Substitutions in a nanobody designed against Pontibacter acylphosphatase

Target, acylphosphatase from Pontibacter: MENKDKKRVAMRIHGRVQGVFFRASTQGKALELGLYGFVQNEPDGTVYLEAEGKPEALKELEKWAHQGPDRARVEKVEVEEKEGLAGFERFEQRR

Starting nanobody, numbered sequentially along the chain: QVQLVESGGGLVQTGGSLRLSCAASGRTSSIFVMGWFRQAPGKEREFVSSIFRRYGGTFYANSVKGRFTISRDNAKNTVYLQMNSLKAEDTAVYYCAANVEGEGNYDSAEDYDYWGQGTQVTVSS

Folding the sequences together gives this model.
Amino acid sequence: MENKDKKRVAMRIHGRVQGVFFRASTQGKALELGLYGFVQNEPDGTVYLEAEGKPEALKELEKWAHQGPDRARVEKVEVEEKEGLAGFERFEQRR
Amino acid sequence: QVQLVESGGGLVQTGGSLRLSCAASGRTSSIFVMGWFRQAPGKEREFVSSIFRRYGGTFYANSVKGRFTISRDNAKNTVYLQMNSLKAEDTAVYYCAANVEGEGNYDSAEDYDYWGQGTQVTVSS
Repeated sequence: MENKDKKRVAMRIHGRVQGVFFRASTQGKALELGLYGFVQNEPDGTVYLEAEGKPEALKELEKWAHQGPDRARVEKVEVEEKEGLAGFERFEQRR
Repeated sequence: QVQLVESGGGLVQTGGSLRLSCAASGRTSSIFVMGWFRQAPGKEREFVSSIFRRYGGTFYANSVKGRFTISRDNAKNTVYLQMNSLKAEDTAVYYCAANVEGEGNYDSAEDYDYWGQGTQVTVSS
């Protein structure tokens, strides 16, 4: 089946990453790559996302996340592959 | 400070095609997302499609997936909606909208800050 090569990853993005349109930019980039999931600001100042799709697209999202939008200053991206698929059908901006 | 002007509406038969255009002017560099909505007589305005200005990500309402394609030409500050396999239920006034705040999921009218005047699409049998 087509979705058996899909993976789900979580990323936690550290730095000057809130208040710089990171969430909106992540939505646009993820959808461009054919990825679904969500992105949210965390109380500790990080941005957290989960994305689901083809491994090649997930690697491209990770590469992008190290840079982020122009006003961001990304210091670290922690990546974890998650067990199983969540079945996301859109890419949401969450709180 | 953003103005949106739709064009390309008209009368078309079921199964036909039509291409809508939305030209943006003013502070267009502030736009994160442009979208299309539609409103049929006696119905609420409903989401059709959206596209991110910079990265090109797109999203579609389920009722138009596979039939409609949104695209953009950033050099002209214009988005397009290619509508194929048109049905009577696609008859509506189509509105272009723009988000400049970078907030929301862009599938609801309240997520958009600027609106065009609308262009009528009529699909006849």

All structures and effects on binding described here are computed, not measured.

Variant G57I, scored against the target, shows a large loss in predicted affinity. Binder G57, in CDR2, only grazes target G28, L31 and E32. With isoleucine there, the complex cannot be modelled reliably. A branched side chain may be too bulky this close to the target helix.

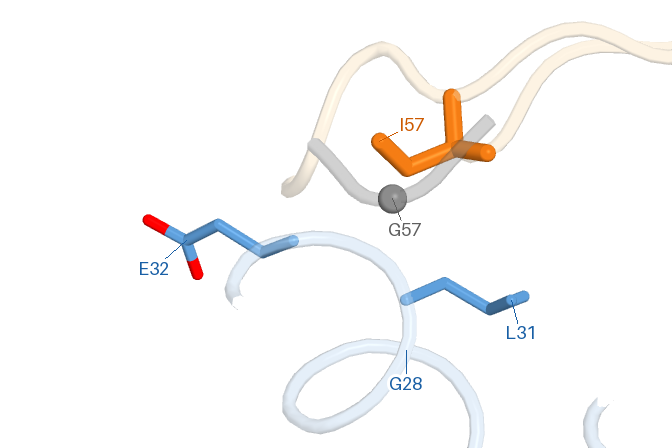
G57I near target G28, L31 and E32, with the old residue in gray, the new one in orange and the target's residues in blue. These views use one predicted model apiece and draw its polar contacts as dashes; some don't hold up in repeat predictions, and the text doesn't count them.

With T58N, the binder is predicted to fall far short of the parent, still the starting design. Binder T58, in CDR2, makes only marginal contact with target L31, yet the asparagine candidate has no dependable binding mode. So faint a contact does not explain the loss.

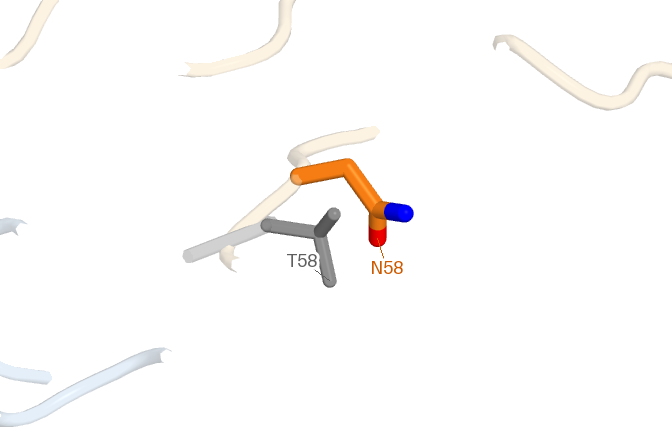
T58N, with no target residue close enough to be drawn.

For N105Y, predicted binding worsens sharply. Binder N105, in CDR3, hydrogen-bonds to target Q27 and the backbone of Q93, and rests against E92 and Q93. The tyrosine candidate cannot be placed with confidence. A long aromatic side chain probably cannot reproduce the bonds of a short amide.

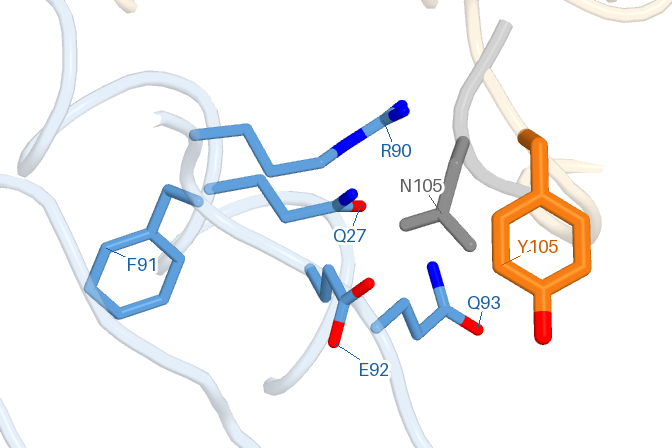
N105Y laid onto the parent's pose, with target Q27, R90, F91, E92 and Q93.

N105E appears in the model to impair binding severely. Glutamate is closer in size to asparagine, but again no reliable complex emerges. Its side chain cannot donate a hydrogen bond and would bring negative charge near target E92. Both substitutions suggest that this site depends on the reach and bonding pattern of asparagine.

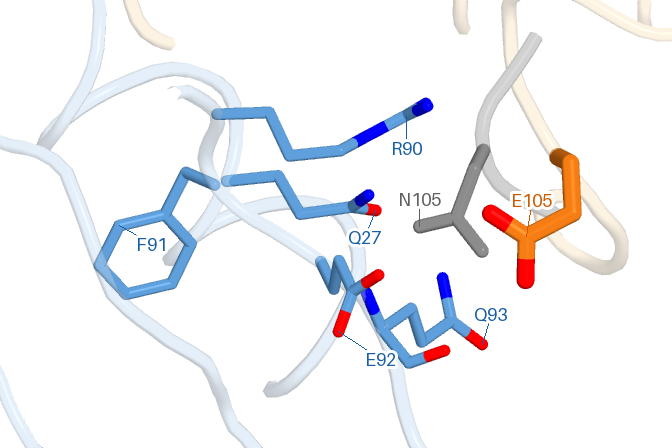
N105E laid onto the parent's pose, with target Q27, R90, F91, E92 and Q93.

Variant F32L gives a gain in predicted affinity. Binder F32, in CDR1, lies against target F21, and leucine keeps that hydrophobic contact. Elsewhere, binder G57 gains a backbone-to-backbone hydrogen bond with target G28. The smaller side chain may let the binder settle closer to the helix. This candidate becomes the parent.

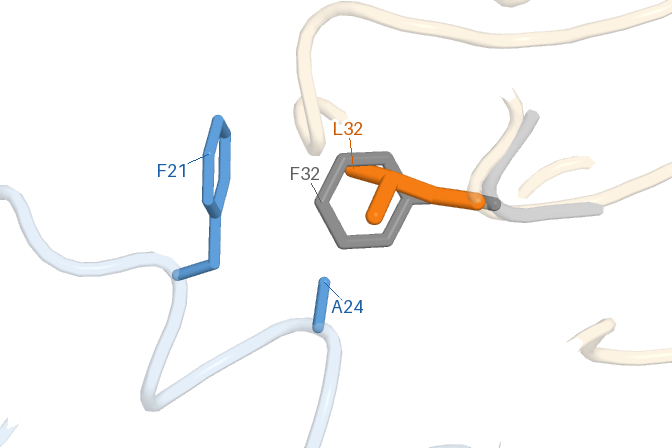
F32L with target F21 and A24.

With G102W, the binder is expected to underperform the parent by a wide margin. Binder G102, in CDR3, hydrogen-bonds through its backbone to target Q93. The tryptophan candidate finds no convincing position on the target. The loop may need the flexibility of glycine, or lack room for an indole ring.

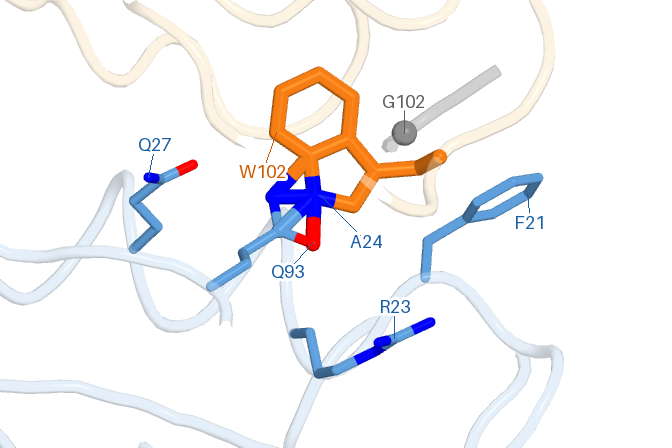
G102W with target F21, R23, A24, Q27 and Q93.

For G104A, modelled binding worsens greatly. The backbone of binder G104, in CDR3, hydrogen-bonds to target Q27 and Q93. Alanine adds only a methyl group, yet the placement of the binder becomes uncertain. This suggests either a very close fit or a backbone conformation that only glycine adopts easily.

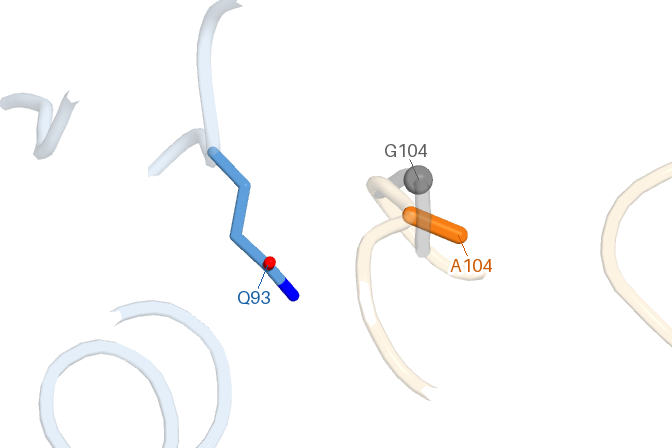
G104A with target Q93.

G57I, now on the parent carrying F32L, is predicted to impair binding heavily. Here binder G57 has its backbone hydrogen bond to target G28, and isoleucine once more leaves no trustworthy complex. The result matches that on the starting design, so crowding is a likelier cause than loss of this bond alone.

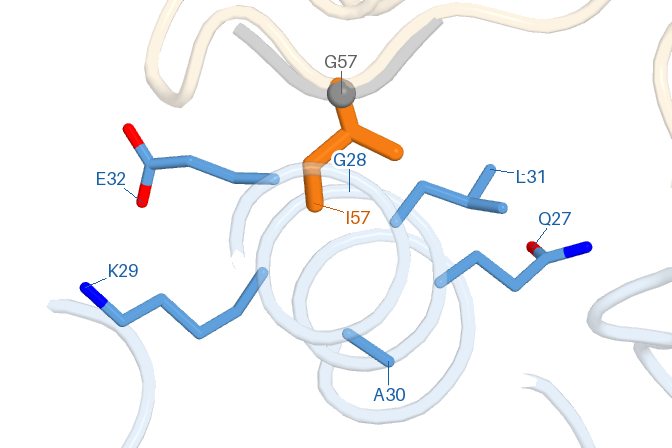
G57I laid onto the parent's pose, with target Q27, G28, K29, A30, L31 and E32.

Variant G102Y shows a steep drop in computed affinity. Where binder G102 bonds through its backbone to target Q93, tyrosine, like tryptophan, gives no reliable binding mode. The loop apparently cannot accommodate a large ring here, though small side chains remain untested.

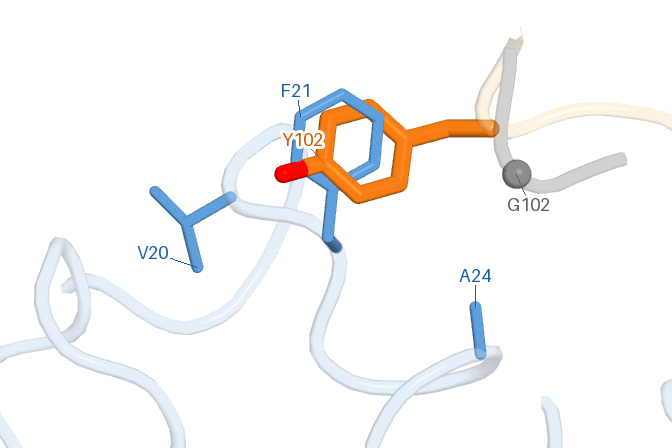
G102Y laid onto the parent's pose, with target V20, F21 and A24.

With Y106F, the binder is predicted to outperform the parent. Binder Y106, in CDR3, hydrogen-bonds to target Q93. Phenylalanine lacks the hydroxyl and gives up that bond, sitting against target A24 instead. A nonpolar ring against the alanine methyl seems to be worth more than the polar contact. The parent now carries F32L+Y106F.

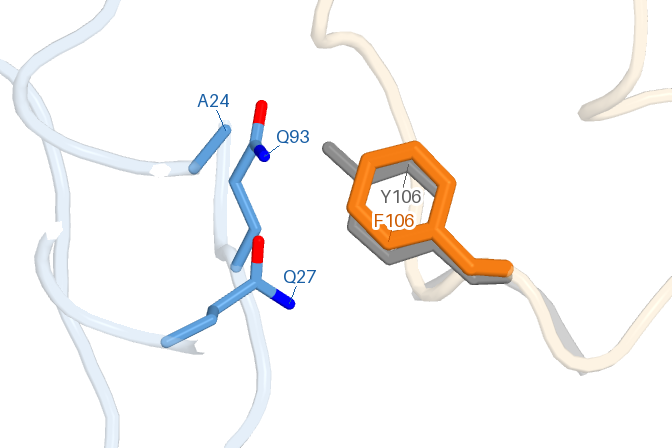
Y106F with target A24, Q27 and Q93.

For F52L, predicted binding becomes much weaker. The ring of binder F52, in CDR2, covers target Q27 and G28, and the leucine candidate cannot be positioned reliably. A glycine leaves a helix surface flat and exposed, which probably suits a broad ring better than a smaller, branched side chain.

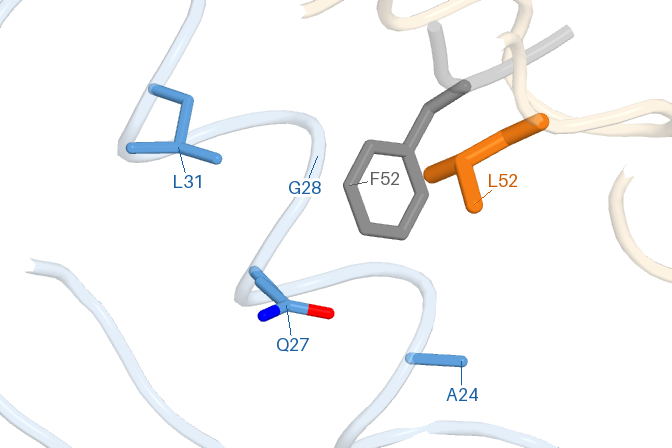
F52L with target A24, Q27, G28 and L31.

G57H appears to impair predicted binding greatly. Histidine contacts target L31 in place of the glycine's backbone bond to target G28. Binder Y55 gains contact with target E32 but loses W64, and binder F106 leaves target A24. These shifts suggest that a bulky side chain at 57, whether histidine or isoleucine, pushes the binder out of position.

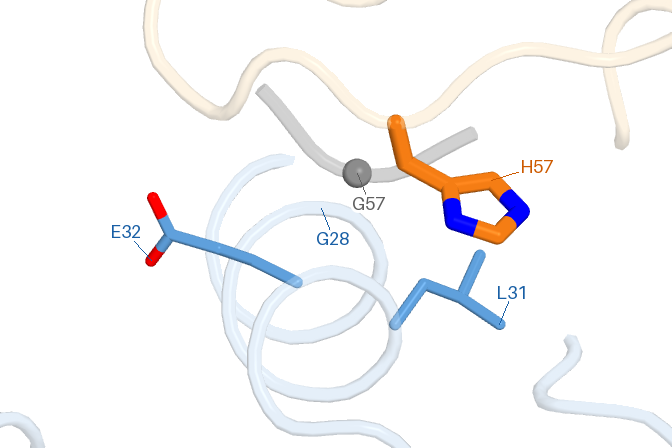
G57H with target G28, L31 and E32.

Variant Y55R brings a large loss in modelled affinity. Binder Y55, in CDR2, nestles among target S25, G28, K29 and W64. With arginine, no dependable complex is found. Its flexible side chain probably fills this space less well, and its positive charge would lie near target K29.

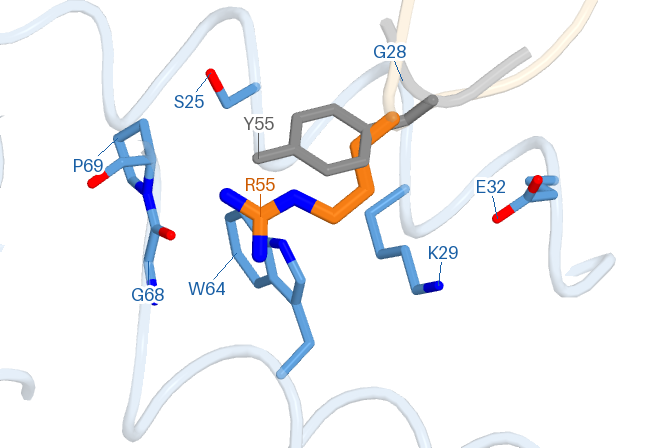
Y55R laid onto the parent's pose, with target S25, G28, K29, E32, W64, G68 and P69.

With Y55F, the binder is computed to do far worse than the parent. Phenylalanine keeps the contacts with target S25, G28, K29 and W64 and adds E32, but binder G57 loses its backbone bond to target G28. A ring alone is apparently not enough. The hydroxyl may help position CDR2, although its hydrogen bond to target W64 in the starting design is not seen in this parent, so the contacts explain the loss only partly.

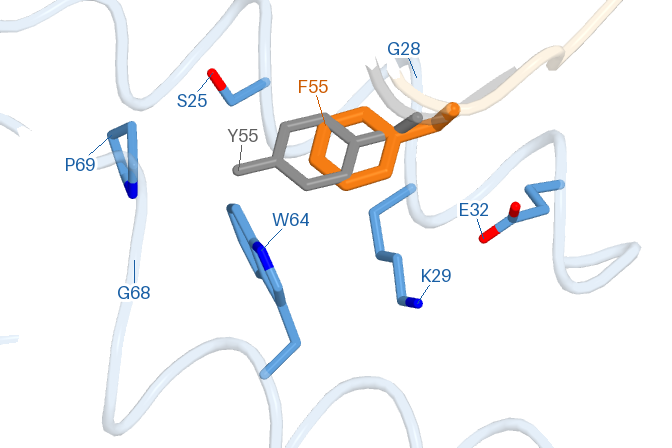
Y55F with target S25, G28, K29, E32, W64, G68 and P69.

For E103Y, predicted binding worsens. Binder E103, in CDR3, forms a salt bridge with target R23. Tyrosine still lies against that arginine, but a neutral ring seems an inadequate replacement for the charge pair.

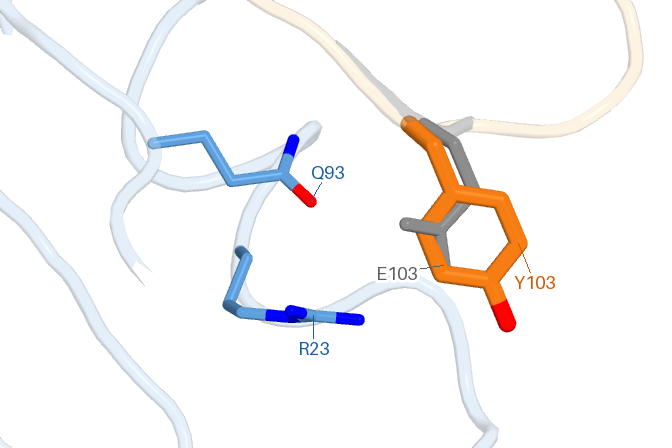
E103Y with target R23 and Q93.

E103W is also predicted to impair binding. Tryptophan spreads over target R23, Q93, R94 and R95, but the salt bridge is gone. Binder N105 no longer rests against target Q93, and binder F106 loses target A24. As with tyrosine, aromatic contact apparently does not make up for the missing negative charge.

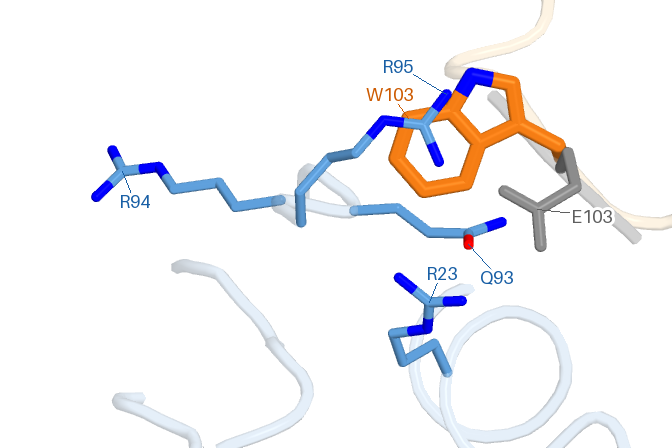
E103W with target R23, Q93, R94 and R95.

Variant F59I yields a gain in computed affinity. Binder F59, in CDR2, lies near target R90 in the starting design but against target L31 in this parent. Isoleucine keeps the L31 contact, while binder N105 stops resting against target Q93. A compact aliphatic side chain may fit the leucine better, though the contacts do not show why. This substitution is kept.

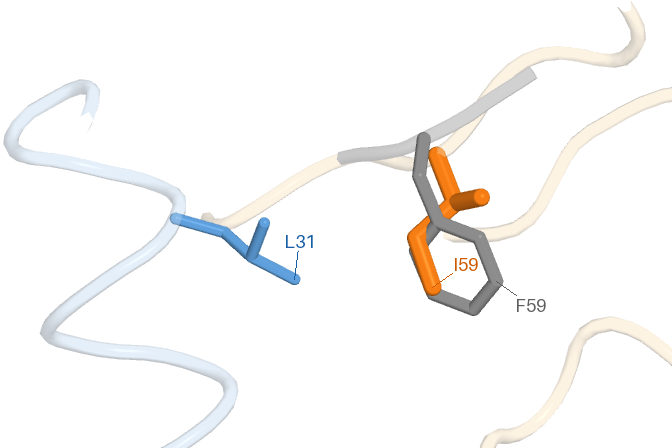
F59I with target L31.

The best design is F32L+Y106F+F59I, with a confidently modelled interface and predicted binding far better than that of the starting design. Its sequence is: QVQLVESGGGLVQTGGSLRLSCAASGRTSSILVMGWFRQAPGKEREFVSSIFRRYGGTIYANSVKGRFTISRDNAKNTVYLQMNSLKAEDTAVYYCAANVEGEGNFDSAEDYDYWGQGTQVTVSS

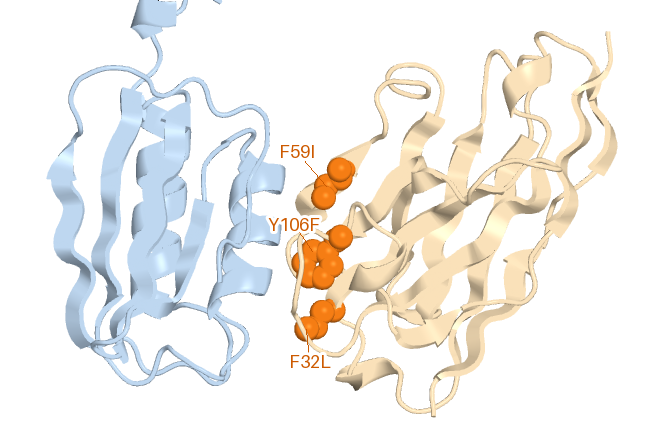
The whole final complex, with the target in pale blue, the binder in pale orange and the side chains that differ from the start as orange spheres.

The predictions favor a binder that fits closely along the target helix from R23 to L31 and hydrogen-bonds to the loop around Q93. For nonpolar contact, they favor leucine at binder position 32 against target F21, isoleucine at 59 against target L31, and phenylalanine at 106 against target A24 and Q27. Binder position 52 prefers phenylalanine over target Q27, G28 and L31, and 55 prefers tyrosine among target S25, G28, K29 and W64.

For polar contact, they favor asparagine at binder position 105, bonding to target Q27 and the Q93 backbone, and glutamate at 103, paired with target R23. Salt bridges from binder R54 to target D70 and from binder D107 to target R90 are present in both the starting and final designs, but neither is tested by substitution. Glycine is favored at binder positions 57, 102 and 104, where the backbone itself bonds to the target: 57 to G28, 102 to Q93, and 104 to Q27 and Q93.

The predictions argue against adding bulk at these glycines, exchanging the charge of binder E103 for a ring, or putting tyrosine or glutamate at binder position 105. Even conservative substitutions need caution, since F52L, Y55F and T58N all bring large predicted losses. Trimming a side chain is favored only at some sites, here binder positions 32, 59 and 106, where the replacement still meets a nonpolar residue of the target.